# Replacements in a minibinder against arsenate reductase

The binder covers a mixed surface of strands, loops and a helix on arsenate reductase from a Spirochaetales bacterium. Structures and binding effects alike are computed here, not measured.

Target: MKTMTVQLFVRKADRESQKAERWLKERRKDFARIDVDVQPPSPAELESVVRYFHGDWNSLFDTTGKSWKNGGFSWKVFDPKSELLAHPELLKLPILRSSHQVLLGFDAGKYEKFFLDL

Starting binder, 69 residues: QEELLEEYEEFLIKNPDAQKYFPDGVQYFRDYLAYPWDGDDDDDEEKEELKQKAIEAYLEYKRYLAEQQ

Structure prediction before any mutation:
């Protein structure tokens, strides 16, 4: 029998992370909460996530945030993997993952499907 | 050994602050979970090393807690 660990990567002050946490708790879903400001994702963890997005590291950025805009990323050359590892505040959150699924951002419909497909 | 990993998972679910007080041990387990899942798990030395480091860290933490009583 396989145990399917569910993880939720969050930032405490992030509105979308708060929505996701509330959604999970209201439905009594078990998950390991990971505060990226306490212990950011490791290289192995980001590699695991990006595999679900065809290796496109650019898909992991929150391009709507202050950190993205203040960093000038729309007009400069950068290595997206290196930037995300050095600056986890640029990550799109929350990230909900299991051994075979990854969701970026909060969407109630996708969250419902995630737990049906566990 | 798998029972210990299930116990560790449950501990992390019930103790969301563990990463503040136990960061290295929590990270070994997180890296184990992030390791690619495929049919070669039994022969993968790197994945096995991560699993053993995670288990050892968890057992050490449990011994520490027991000593604080």
């Amino acid at each position: 029998m396989k145990t399917m660990t569910v993880q939720l990567f969050v930032r405490k002050a992030d509105r979308e992370s708060q929505k996701a946490e509330r959604w999970l708790k209201e439905r009594r879903k078990d998950f390991a909460r990971i505060d990226v400001d306490v212990q950011p994702p490791s290289p192995a963890e980001l590699e695991s996530v990006v595999r679900y997005f065809h290796g496109d590291w650019n898909s992991l950025f929150d391009t709507t945030g202050k950190s993205w805009k203040n960093g000038g990323f729309s007009w400069k050359v950068f290595d997206p993997k290196s930037e995300l590892l050095a600056h986890p505040e640029l990550l799109k959150l929350p990230i909900l993952r299991s051994s075979h699924q990854v969701l970026l951002g909060f969407d109630a419909g996708k969250y419902e499907k995630f737990f049906l497909d566990l | 050994q798998e029972e210990l990993l299930e116990e560790y998972e449950e501990f992390l679910i019930k103790n969301p602050d563990a990463q503040k007080y136990f960061p290295d041990g929590v990270q070994y387990f997180r890296d184990y979970l992030a390791y690619p899942w495929d049919g070669d798990d039994d022969d993968d030395e790197e994945k096995e090393e991560l699993k053993q480091k995670a288990i050892e860290a968890y057992l050490e933490y449990k011994r520490y807690l027991a000593e604080q009583q």

Initially, the binder's first helix lies against target T5 and D30 to A32, its following loop passes R33 to V38, and its second helix meets Q39, S42, E45 and R51. Each mutant is made from the current lead, the best design so far. Replaced residues are always the binder's, and their contact partners the target's.

## Q19->E/L33->M

Is this mutant positive, negative or null for affinity? Strongly negative, the model predicts. Loop residue Q19 hydrogen-bonds to the backbone of target D35, and L33 in helix 2 rests on T5. Glutamate near D35 may be repelled, but the mutant has no reliable placement to check.

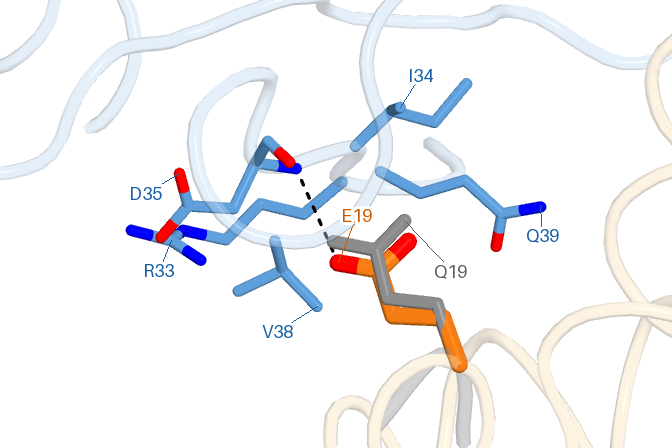
Q19->E is shown near target D35 and V38, with the old side chain gray, the new orange and target residues blue. Here and below, any dashes link polar atoms that lie close in one sampled model; the text counts only contacts that most of the models share.

## D31->L/L33->K

Does this pair hurt or help binding? It is predicted to hurt badly, leaving the binding position uncertain. Leucine relieves D31's like-charge encounter with target E45 but cannot keep its hydrogen bond to S42. Lysine meanwhile puts charge where L33 meets T5.

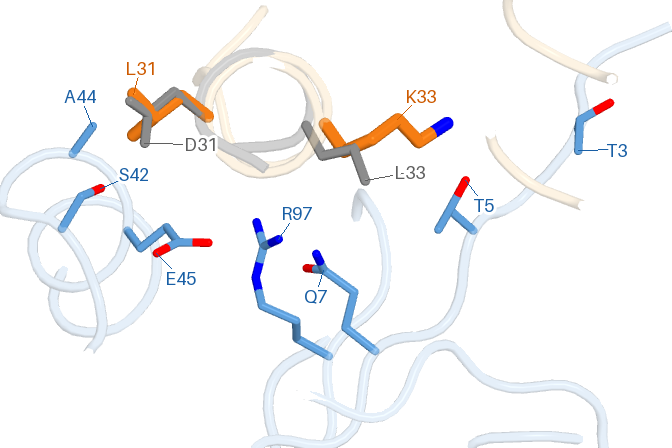
D31->L/L33->K is overlaid on the earlier pose near target T5, S42 and E45.

## Q19->G/P36->E

Does the association become less stable? No, it is modelled as more stable, and this becomes the current lead. G19 gives up the bond to target D35, and E36 loses proline's contact with R51. However, binder A34 and Y35 now reach A44, and W37 reaches T5, suggesting that helix 2 settles more closely.

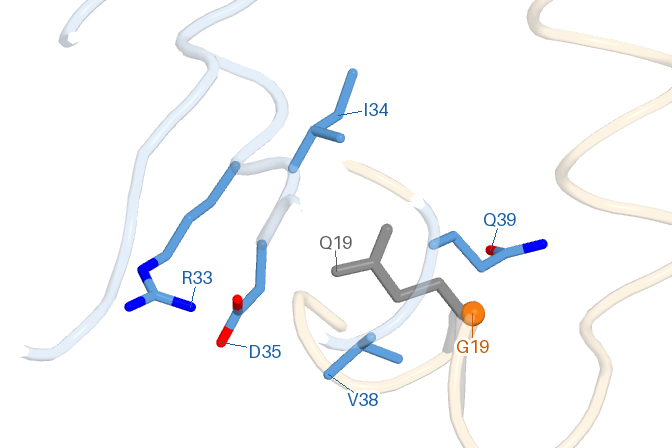
Q19->G is shown near target D35, V38 and Q39.

## L5->V/A34->E

Is this a stronger or weaker binder than the current lead? A much weaker one is predicted, with no dependable pose. L5 in helix 1 touches target M1, while A34 fits against A44 and E45. A larger, acidic side chain there plausibly brings crowding and repulsion.

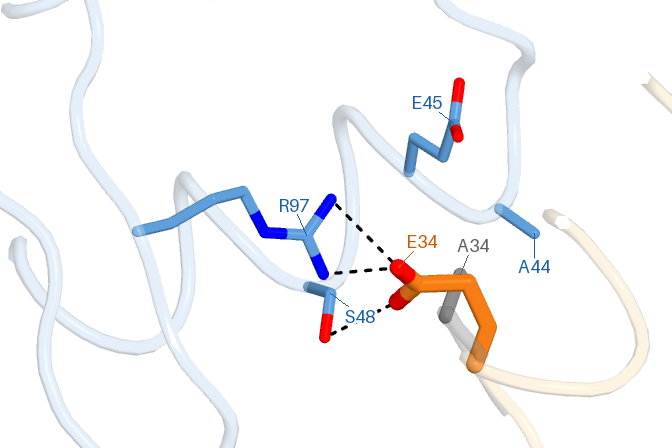
A34->E is shown beside target A44 and E45.

## Q27->M/D38->L

What is the consequence for binding? The model predicts greatly enhanced binding, making this the current lead. In helix 2, M27 trades a hydrogen bond to target E45 for contact with Q39. L38 gives up aspartate's bond to S48 and salt bridge to R51, instead lying against E47, S48 and R51 and bonding to R51 through its backbone. Binder D40 takes over the salt bridge. The carbon-rich parts of these polar target residues may welcome leucine.

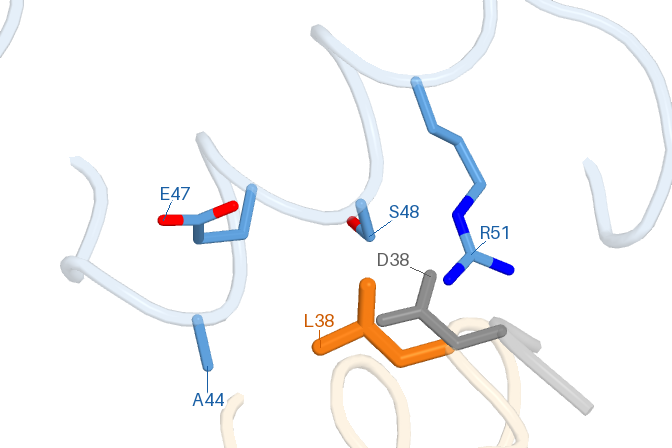
D38->L is shown against target E47, S48 and R51.

## M27->Q/I55->V

How is the bound state affected? It is computed to be destabilised. Q27 regains the bond to target E45 but loses contact with Q39, and binder K20 leaves V38. Position 55 in helix 3 has no lasting target contact, so the evidence points tentatively to position 27.

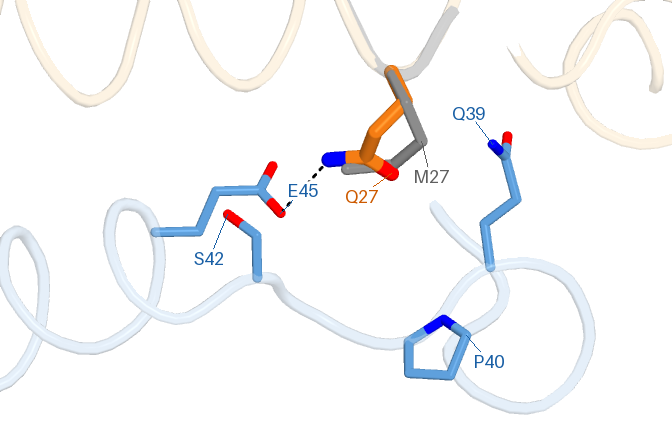
M27->Q is shown near target Q39 and E45.

## I13->F/R30->Y

Would you rate this positive, negative or null for affinity? Very negative, by prediction, with no trustworthy pose. I13 in helix 1 contacts target D30 and F31. R30 in helix 2 lies on I34, bonds to the Q39 and P40 backbone and salt-bridges E45. Tyrosine cannot reproduce that network, though phenylalanine's bulk may also matter.

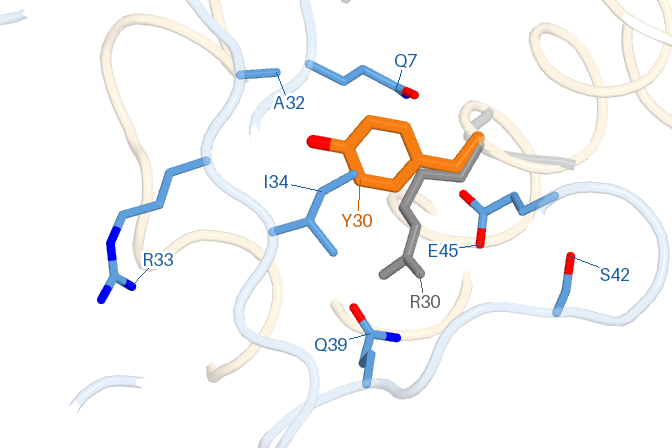
R30->Y is overlaid on the earlier pose near target I34, Q39 and E45.

## E2->R/M27->Y

Do these replacements help or hurt? They are expected to hurt considerably. R2 loses a glancing contact with target M1. Y27 keeps Q39 and adds contact and a backbone hydrogen bond with P40. Binder V26 gains Q39 while K20 loses V38. The contacts do not explain so large a drop.

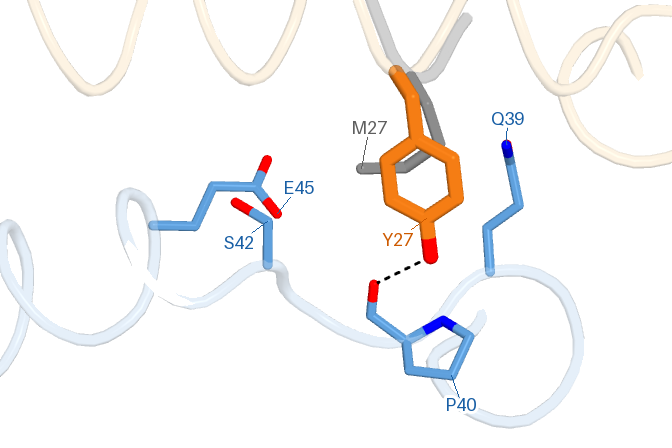
M27->Y is shown beside target Q39 and P40.

## G19->L/V26->S

Is the association weakened? Yes, markedly, in the model. L19 grazes target R33 and I34 rather than V38 and Q39, and S26 loses valine's faint contact with Q39. These changes are small, so altered loop or helix shape may be responsible.

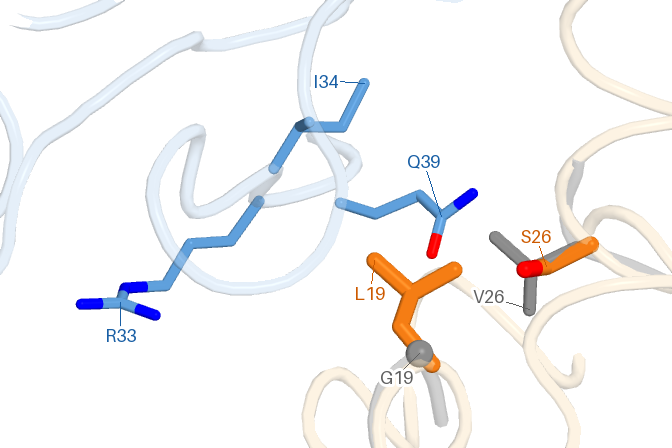
G19->L/V26->S is shown near target R33, I34 and Q39.

## E9->L/F29->Y

Which describes this mutant, stronger or weaker? A stronger binder is predicted, and it becomes the current lead. L9 in helix 1 exchanges a hydrogen bond to target T5 for contact with both T3 and T5, whose methyl groups may suit leucine. Y29 loses phenylalanine's contact with M1. Binder L33 replaces W37 against Q7, and D40's salt bridge to R51 disappears.

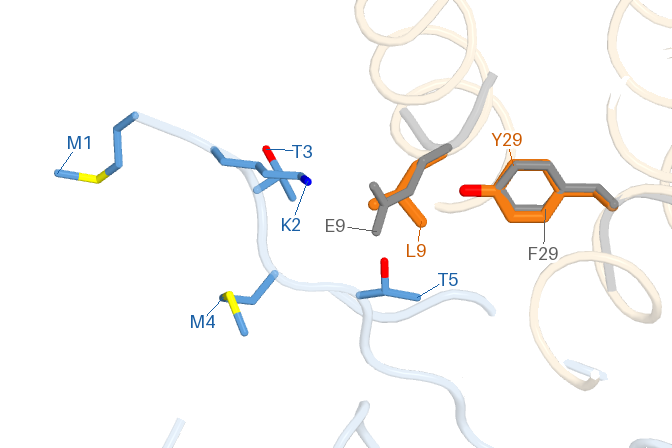
E9->L/F29->Y is shown near target M1, T3 and T5.

## W37->D/I55->V

What follows for binding? Reduced binding is predicted. W37 in helix 2 spans target T5 and R97 to S99. Aspartate instead touches S48, hydrogen-bonds to Y52 and salt-bridges R97, while binder L33 loses Q7. V55 stays out of contact, and the blame could lie with either replacement.

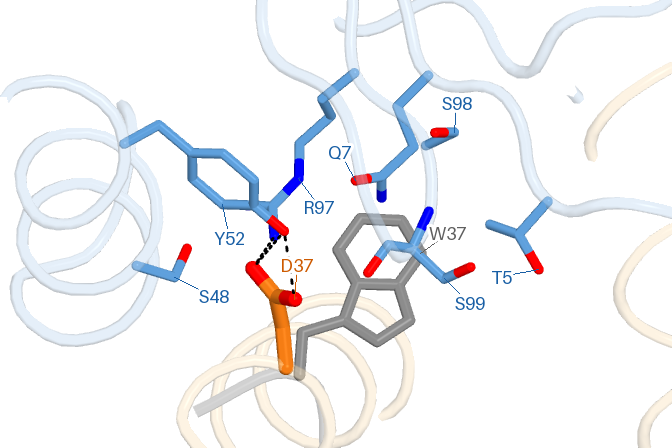
W37->D is shown among target T5, Y52 and R97.

## M27->Q/I55->V

What does this pair do to the bound state now that the lead carries L9 and Y29? It is modelled as greatly destabilised. M27 only brushes target Q39, S42 and E45 here, whereas Q27 bonds to E45. Binder W37 takes Q7 from L33, and V55 touches nothing steadily. The penalty's size is unexplained.

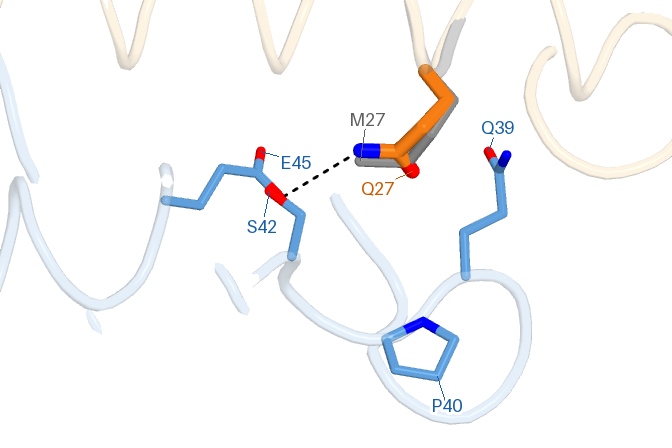
M27->Q is shown near target Q39, S42 and E45.

## W37->D/D41->S

Is the effect on affinity positive, negative or null? Roughly null, the model suggests, so the current lead stays. D37 again bonds to target Y52 and R97, and binder L33 loses Q7 while E10 gains T3. Position 41 has no steady contact. Polar bonds can apparently stand in for tryptophan's broad surface, depending on the accompanying replacement.

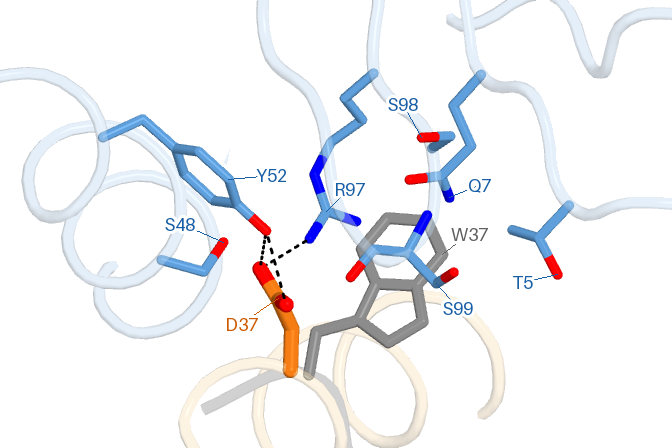
W37->D is shown near target S48, Y52 and R97.

## E6->K/Y35->W

Does this help binding or hurt it? It hurts, according to the prediction. K6 in helix 1 loses glutamate's contact with target K2, possibly through repulsion. W35 touches A44 just as tyrosine does, so the larger ring finds no new partner.

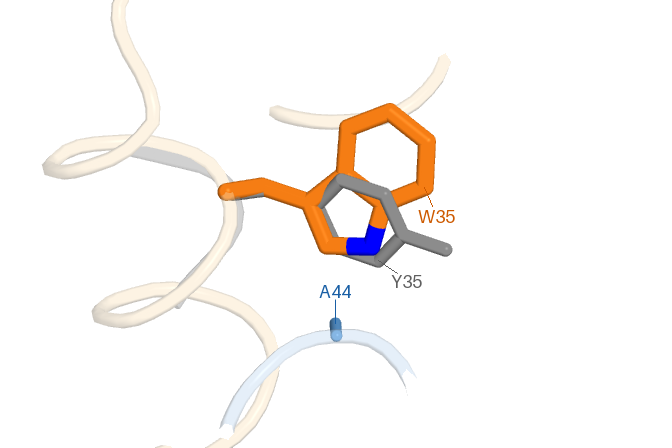
Y35->W is shown beside target A44.

## M27->Q/Y35->L

Does the complex lose stability? Yes, it is computed to be less stable. Q27 only skims target Q39, P40, S42 and E45, and binder W37 gains Q7. L35 scarcely reaches A44, suggesting that a flat ring covers this spot better.

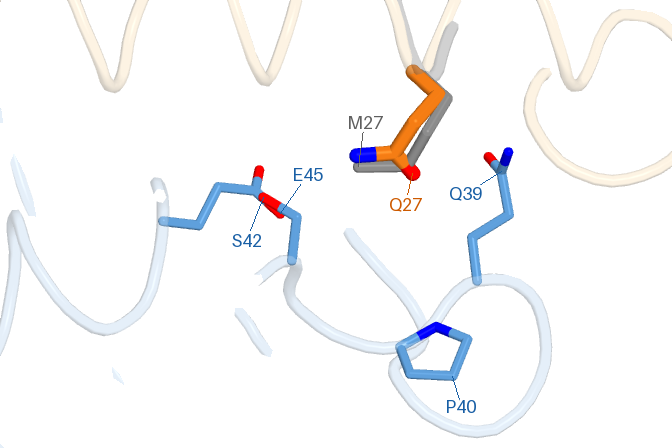
M27->Q is shown near target Q39, P40 and E45.

## L12->F/R30->Q

Should this bind more strongly or more weakly? Far more weakly, by prediction, and its placement is unreliable. L12 has only slight contact with target A32. Glutamine lacks R30's reach and its charge for E45, which seems the likelier cause.

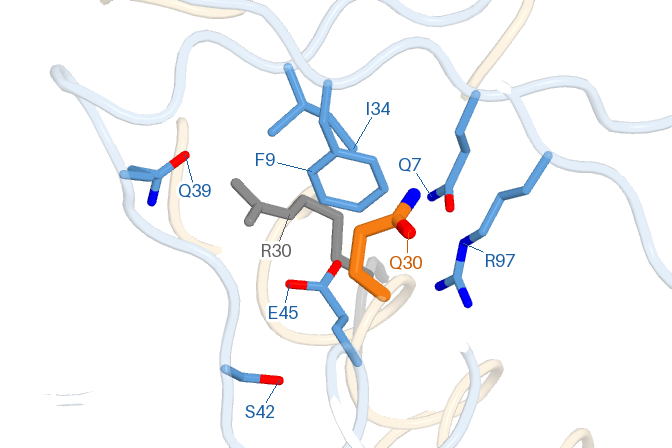
R30->Q is overlaid on the earlier pose near target I34, Q39 and E45.

## L9->G/M27->Q

How would you summarise the binding change? Binding is predicted to fall. Glycine gives up target T3 and T5 and may loosen helix 1, while Q27 bonds to E45. Binder L33 loses T5 and Q7, and K20 loses V38. New contacts from binder I13 to A32 and W37 to Q7 apparently do not compensate.

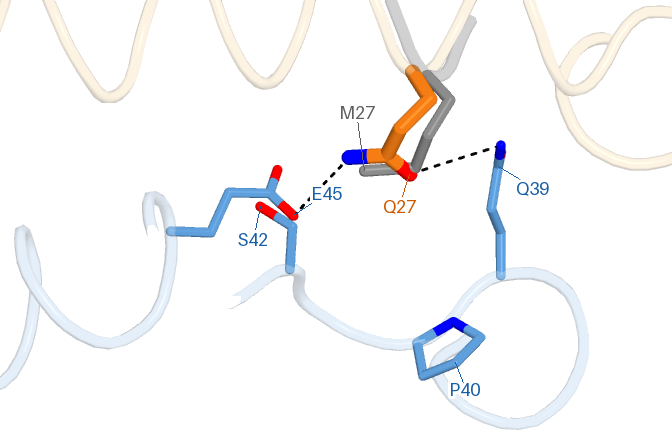
M27->Q is shown beside target Q39 and E45.

## E10->A/P23->V

What is the impact on the bound state? The model destabilises it sharply. A10 loses a faint contact with target T3, and V23 keeps proline's backbone bond to Q39. Binder V26 gains Q39, but L33 leaves T5. Proline's rigidity may help position helix 2.

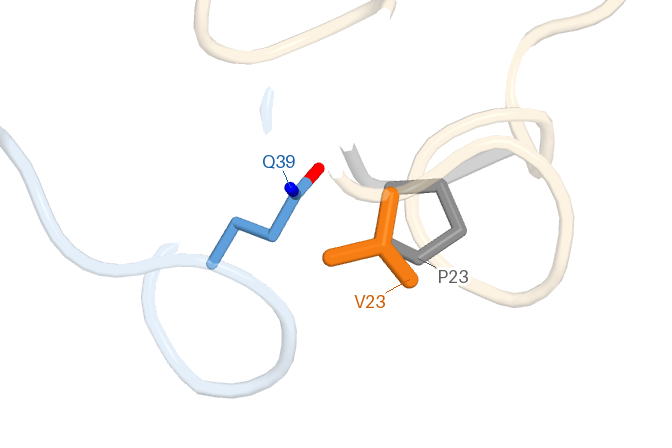
P23->V is shown beside target Q39.

## L9->K/L33->A

How would you rate this for affinity? Strongly negative, in the model's estimate. K9 keeps target T5 but loses T3, and A33 leaves T5 and Q7 for M4. Binder E36 and W37 also meet M4, W37 loses T5, I13 loses F31, and D40 regains R51. The binder seems to slip without its leucines.

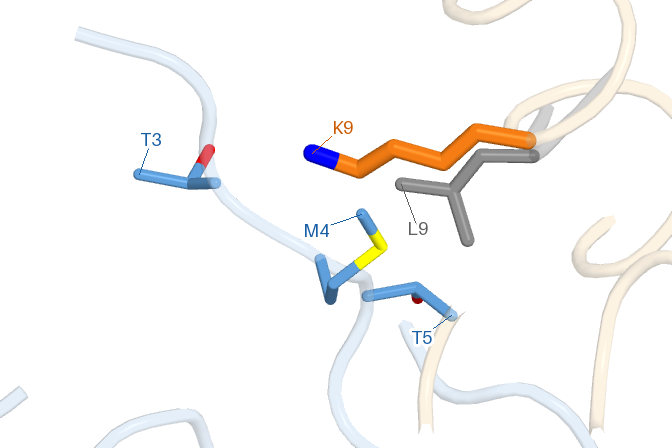
L9->K is shown near target T3, M4 and T5.

## The resulting design

The best design carries E9->L/Q19->G/Q27->M/F29->Y/P36->E/D38->L. It is predicted to bind far better than the start, with a confidently modelled interface.

Final binder: QEELLEEYLEFLIKNPDAGKYFPDGVMYYRDYLAYEWLGDDDDDEEKEELKQKAIEAYLEYKRYLAEQQ

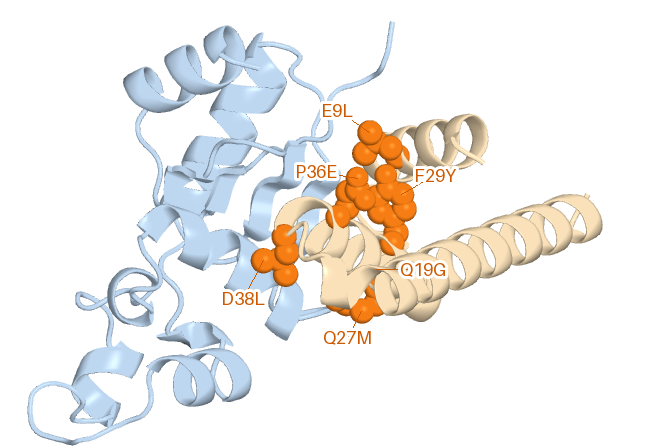
The final complex is shown with the target pale blue, the binder pale orange and side chains that differ from the start as orange spheres.

## What this target wants

Every mutant pairs replacements, so single-position preferences are inferences. The predictions favor binder leucines at 9 and 33 over target T3, T5 and Q7, and at 38 against E47, S48 and R51. They favor R30 for target E45 and the Q39 and P40 backbone, with small A34 and aromatic Y35 against A44. Binder I13 covers target D30 and F31, and W37 spans T5 and R97 to S99, although aspartate at 37 is tolerated in one pairing.

In the binder, the predictions also favor keeping G19, P23 and M27. They argue against replacing R30 or L33, putting acid at 34 beside target E45, or assuming that an extra hydrogen bond at 27 improves binding.